The target is LA749_04775, a UPF0346 family protein from Lactobacillaceae.

Its sequence, possibly one domain of the protein: MAYRESFYRYLMTQKDPDSNSEVAQFANNAQHDLAFPKQEQDYDKLSNYLELNAGYLPNMSIFDQAYRMYQDKMAY

The starting minibinder, 70 residues long: MKEEVRRLDKLFKKTFPGDYKNMSEEEKEEYFEEFYRFVKERGLLEEALKDPESFRKALRAFRKARIESQ

Backbone model:
Amino acid sequence: MAYRESFYRYLMTQKDPDSNSEVAQFANNAQHDLAFPKQEQDYDKLSNYLELNAGYLPNMSIFDQAYRMYQDKMAY
Amino acid sequence: MKEEVRRLDKLFKKTFPGDYKNMSEEEKEEYFEEFYRFVKERGLLEEALKDPESFRKALRAFRKARIESQ
Repeated sequence: MAYRESFYRYLMTQKDPDSNSEVAQFANNAQHDLAFPKQEQDYDKLSNYLELNAGYLPNMSIFDQAYRMYQDKMAY
Repeated sequence: MKEEVRRLDKLFKKTFPGDYKNMSEEEKEEYFEEFYRFVKERGLLEEALKDPESFRKALRAFRKARIESQ
């Protein structure tokens, strides 16, 4: 199913330099990841990218949490 | 069967250390048993043991299924 926006656009709404939340920290770091697939919506493609390239992400459960939030808020 | 479980457990601990390190021993066992059941029920066990990329794909499918079950 199509979502209203890309995962990256959603994730950028979660940025908060003063927050200790794991999703906010993910967003704060991802804004500097120039290779991030910024138009992607697909879980499998996003997960594959982050598994191989996101050294700033402590574990993949943080991505899973952010993706669940994205799914809940951005799905048509 | 026992050897396959041991091989899968070894790959699991090597591939997903962050999440695995933050769990109690009981939580680790439960999470691994769920993953093992997931791959066995779907006929993915041999595929998951084939190489690191195949294992990552199987684990990703498991993670995705857990998200969707919420």

The site on the target is mostly helical, with a loop around Asn59. It mixes acidic residues (Asp44, Glu51, Asp64), polar ones (Ser47, Asn48, Ser61, Gln71) and hydrophobic surfaces (Tyr43, Leu52, Met60), along with a basic Arg68. All structures and binding effects here are computed predictions, not experimental measurements. Each design is made from, and compared with, the best so far, called the baseline.

## Position 63

What happens when binder arginine 63 is changed to methionine? In helix 5, this arginine hydrogen-bonds to target Tyr43 and Ser47, forms salt bridges with Glu51 and Asp64, and rests against Met60.

Computed binding goes down sharply, and no reliable pose emerges. Methionine is long but uncharged, so it probably cannot sustain that polar network.

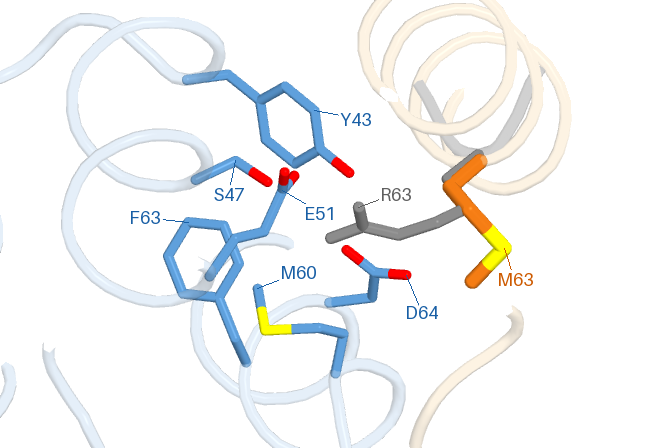
Arginine 63 to methionine, overlaid on the earlier pose, with the old side chain gray, the new one orange and target residues, including Glu51 and Asp64, blue. The close-ups each come from a single predicted structure, whose polar contacts are dashed; the text counts only contacts that most of the models share.

## Position 67

How does binder isoleucine 67 to glutamine fare? The isoleucine, also in helix 5, nestles against target Tyr43, Asp64 and Arg68.

The design badly underperforms in silico and cannot be placed with confidence. A flexible amide is likely a poor substitute for branched, hydrophobic packing.

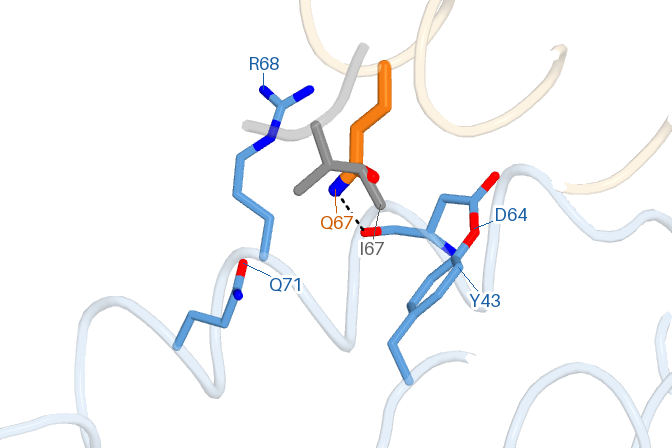
Isoleucine 67 to glutamine, beside target Tyr43, Asp64 and Arg68.

## Position 16

What follows from changing binder phenylalanine 16 to valine? This loop residue leans on target Met60.

The mutation is predicted to be tolerated, but brings no gain and is not kept. Valine makes no lasting target contact, suggesting that this baseline can spare the ring.

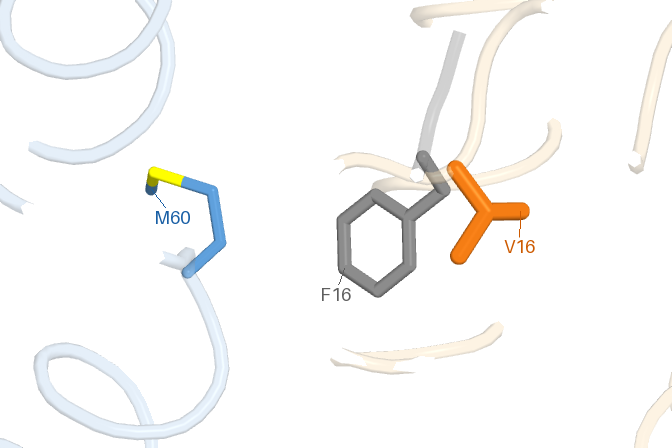
Phenylalanine 16 to valine, near target Met60.

## Position 52

Does binder proline 52 to glycine matter? The proline lies in helix 5, without consistent target contact.

Predicted affinity is about level, and the baseline stands. Glycine does not engage the target either, which may explain the result, although binder Arg56 loses its contact with target Leu52.

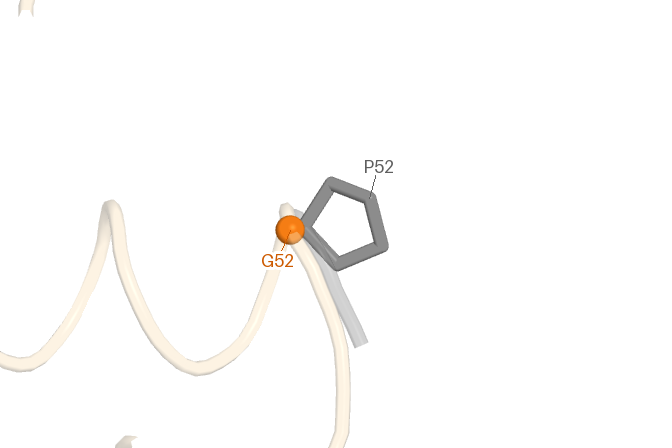
Proline 52 to glycine, with no target residue close enough to show.

## Position 60

What does binder arginine 60 to proline do? From helix 5, the arginine lies across target Tyr43, Asp44 and Ser47, hydrogen-bonds to Asn48 and pairs with Glu51.

Predicted affinity falls steeply, leaving no dependable pose. Proline removes the charge and probably distorts the helix too; the two effects cannot be separated here.

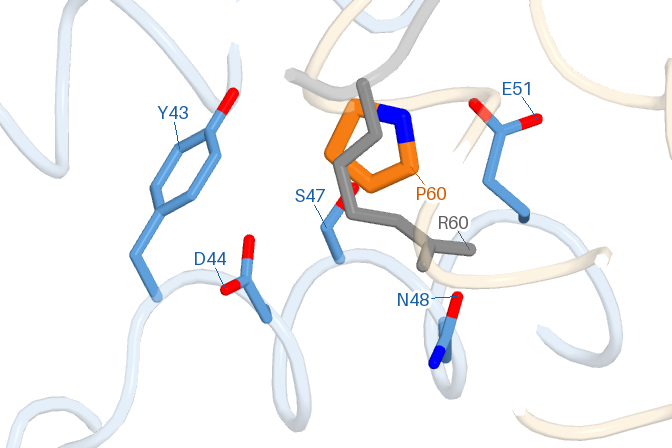
Arginine 60 to proline, facing target Asp44, Asn48 and Glu51.

## Position 56

What about binder arginine 56 to leucine? This helix 5 arginine hydrogen-bonds to target Asn48, forms a salt bridge with Glu51 and touches Leu52.

The mutation is predicted to be severely damaging, and the binder's placement becomes uncertain. Leucine might suit target Leu52, but presumably cannot make up for the polar bonds.

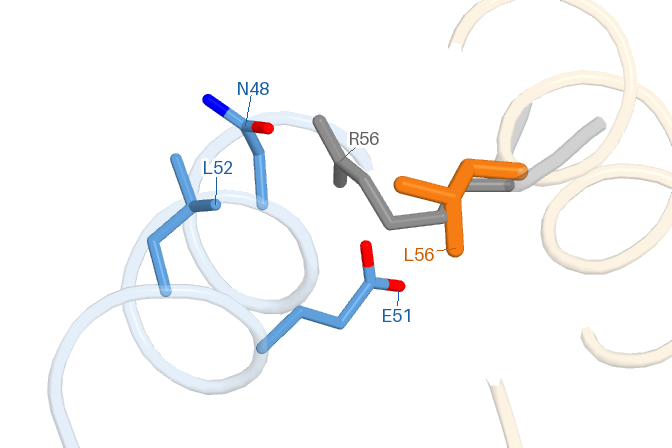
Arginine 56 to leucine, with target Asn48, Glu51 and Leu52.

## Positions 19 and 63

How do binder aspartate 19 to proline and arginine 63 to glycine act together? The aspartate, in helix 2, touches target Asn59 and hydrogen-bonds to Ser61, while the arginine bridges Glu51 and Asp64.

This design is far inferior by the score and has no trustworthy pose. Both mutations remove polar bonds and could weaken helices, so neither can be singled out.

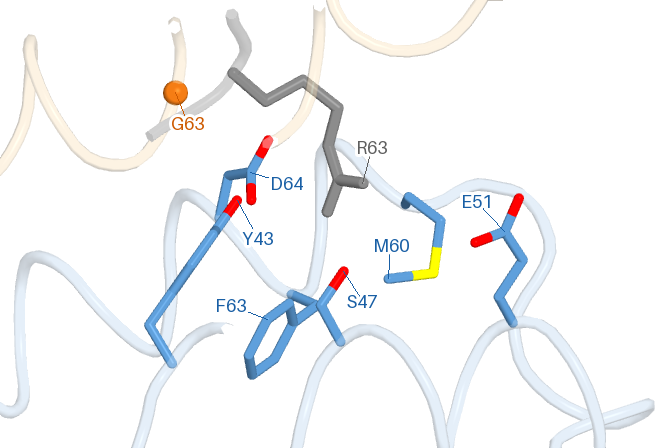
Arginine 63 to glycine, near target Tyr43, Glu51 and Asp64.

## Position 22

What does binder asparagine 22 to alanine do? The asparagine, in helix 2, only grazes target Asn59.

Computed binding goes up greatly, and this becomes the baseline. Alanine has no steady target partner, but binder Phe16 now meets target Glu51, binder Asp19 meets target Met60, and binder Arg63 adds packing against target Tyr43. Alanine favors helices and may help the binder settle into place.

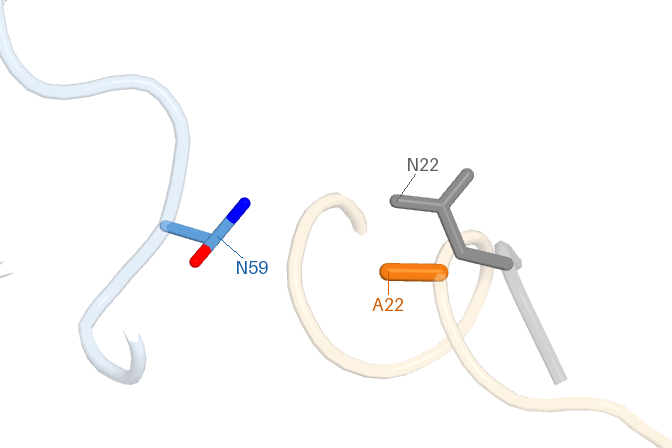
Asparagine 22 to alanine, beside target Asn59.

## Position 63 again

What is the effect of binder arginine 63 to glutamate? The arginine still bonds to target Tyr43, Ser47, Glu51 and Asp64.

Predicted affinity falls dramatically, with no convincing bound arrangement. The new negative charge is probably repelled by the target's acidic side chains.

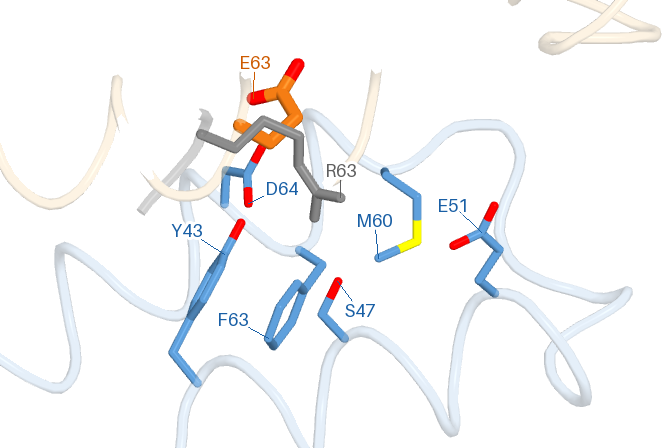
Arginine 63 to glutamate, facing target Ser47, Glu51 and Asp64.

## Positions 60 and 63

How does binder arginine 60 to tyrosine fare alongside arginine 63 to asparagine? Both arginines pair with target Glu51, and they also bond to Asn48 and Asp64, respectively.

The design underperforms in silico by a wide margin, and its pose is unresolved. Both replacements can hydrogen-bond, but the pair likely lacks the necessary charge and flexible reach.

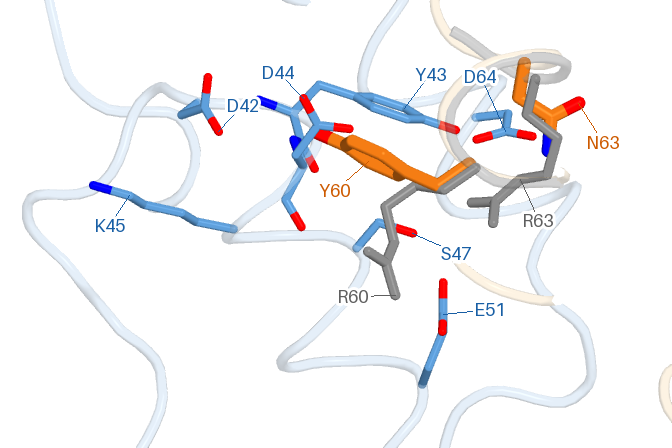
Arginine 60 to tyrosine and arginine 63 to asparagine, overlaid on the earlier pose near target Asp44, Glu51 and Asp64.

## Position 16 again

What does binder phenylalanine 16 to valine do with Ala22 present? The ring now contacts target Glu51 as well as Met60.

Computed binding goes down sharply. Valine holds neither contact, binder Asp19 loses a hydrogen bond to target Met60's backbone, and binder Arg60 leaves target Tyr43. The ring apparently matters more in this baseline, so a mutation's effect can depend on its background.

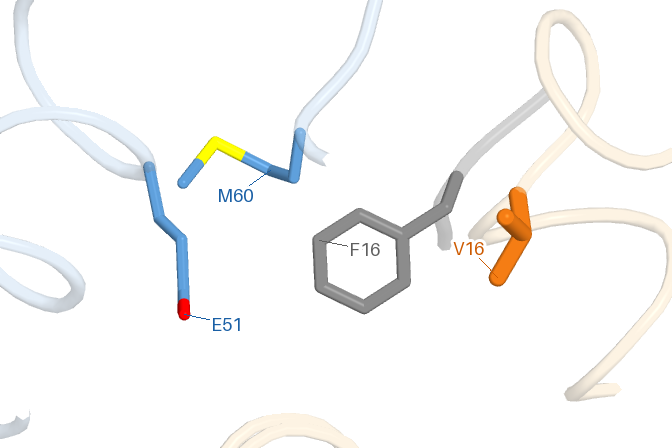
Phenylalanine 16 to valine, near target Glu51 and Met60.

## Position 68

What comes of binder glutamate 68 to tyrosine? This helix 5 glutamate just brushes target Gln71.

Computed binding is essentially unchanged, so the mutation is set aside. Tyrosine rests against Gln71 while binder Gln70 loses contact with target Arg68, perhaps an even trade.

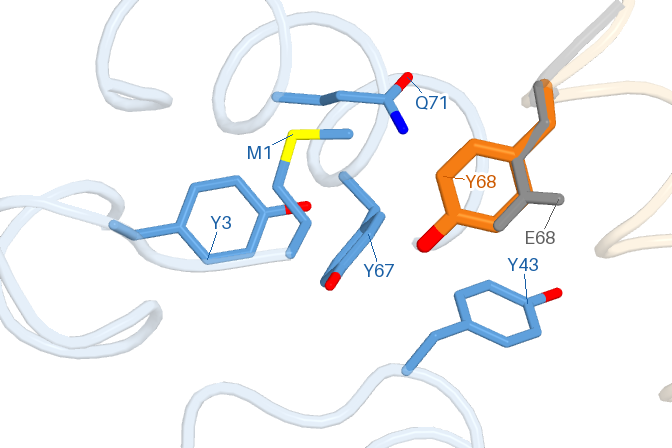
Glutamate 68 to tyrosine, with target Tyr43, Tyr67 and Gln71.

## Position 32

Does binder phenylalanine 32 to leucine matter? The phenylalanine sits in helix 3 and has no regular target contact.

Predicted affinity rises, and Leu32 joins Ala22 in the baseline. Leucine does not engage the target either, so contacts do not explain the gain; altered packing within the binder is one possibility.

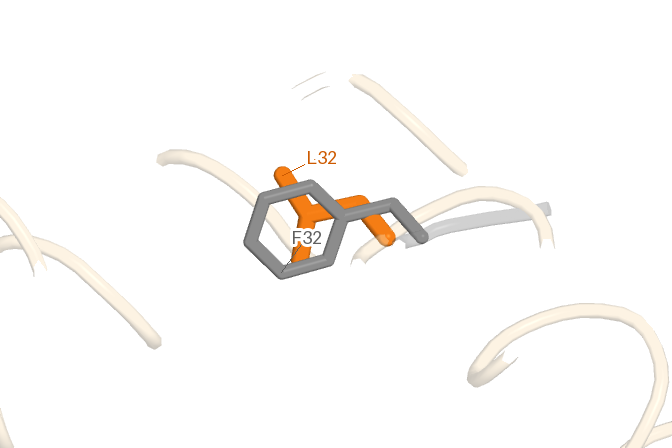
Phenylalanine 32 to leucine, with no target residue near enough to draw.

## Positions 16 and 64

What happens with binder phenylalanine 16 to glutamine plus lysine 64 to leucine? The ring touches target Glu51 and Met60; the lysine, in helix 5, touches target Tyr43 and pairs with Asp44.

Together they are predicted to be highly damaging. Glutamine has no stable target contact, and leucine keeps only Tyr43. Binder Lys57 and Arg60 gain salt bridges to target Asp44, but binder Arg56 loses its bridge to target Glu51, and some packing elsewhere disappears. The losses probably outweigh the gains, though each mutation's share is unknown.

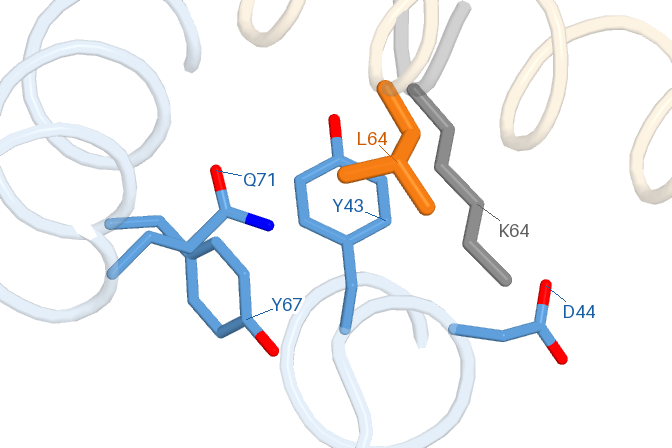
Lysine 64 to leucine, beside target Tyr43 and Asp44.

## Positions 20 and 68

How do binder tyrosine 20 to valine and glutamate 68 to aspartate combine? The tyrosine, in helix 2, has no persistent target contact, and the glutamate scarcely reaches target Gln71.

The design outperforms the baseline in silico, and both mutations are kept. Valine finds no steady partner, while aspartate hydrogen-bonds to Gln71. Binder Arg60 takes over from binder Lys64 in pairing with target Asp44, and shifts its packing from target Tyr43 to Glu51. The shorter acid may fit better, but neither mutation is tested alone.

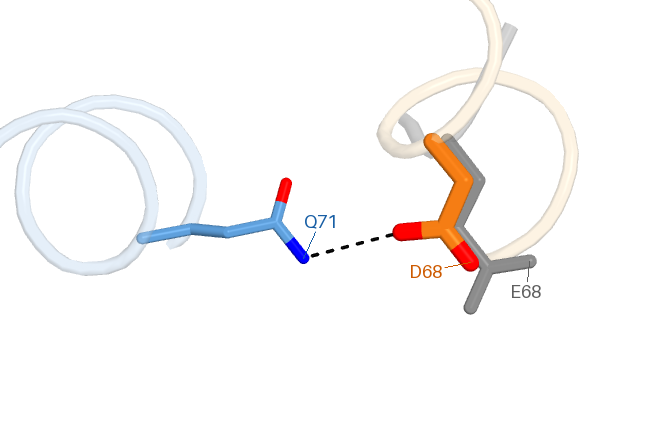
Glutamate 68 to aspartate, next to target Gln71.

## Positions 19 and 63 again

What results from binder aspartate 19 to valine with arginine 63 to valine? The aspartate hydrogen-bonds to the backbone of target Met60 and Ser61, and the arginine retains its network around Glu51 and Asp64.

Predicted affinity falls far below the baseline, and no clear pose is found. Short, nonpolar valine side chains cannot make those bonds, which likely explains the joint loss.

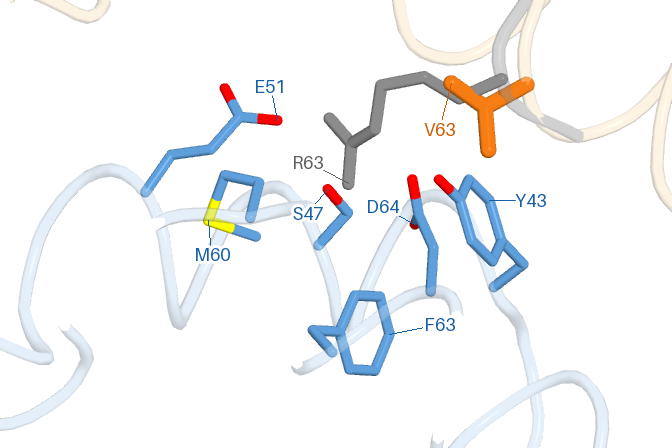
Arginine 63 to valine, overlaid on the earlier pose near target Tyr43, Glu51 and Asp64.

## What the predictions favor

The best design carries Val20, Ala22, Leu32 and Asp68. It is far superior to the start by the score, and its interface is confidently predicted.

Its sequence: MKEEVRRLDKLFKKTFPGDVKAMSEEEKEEYLEEFYRFVKERGLLEEALKDPESFRKALRAFRKARIDSQ

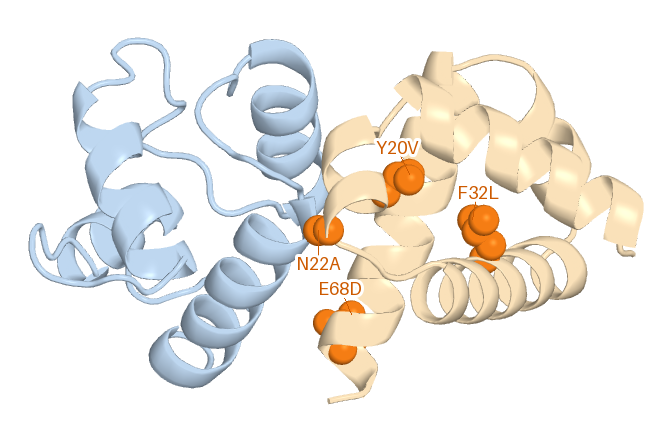
The whole final complex, with the target pale blue, the binder pale orange and side chains that differ from the start as orange spheres.

The predictions favor a binder helix presenting Arg56, Arg60 and Arg63, whose long, positive side chains converge on target Glu51 and reach its acidic and polar neighbors. Farther along, they favor hydrophobic binder Ile67 against target Tyr43. Around target Met60, they favor the large ring of binder Phe16, at least once the small Ala22 is present.

Binder Asp19 and Asp68 supply hydrogen bonds, though their individual value, like that of Val20, is not isolated. Binder Leu32 is favored without steady target contact. The changes to avoid, by these predictions, are neutralizing or reversing the arginine charges, placing proline among them, making binder position 67 polar and shrinking the ring at position 16.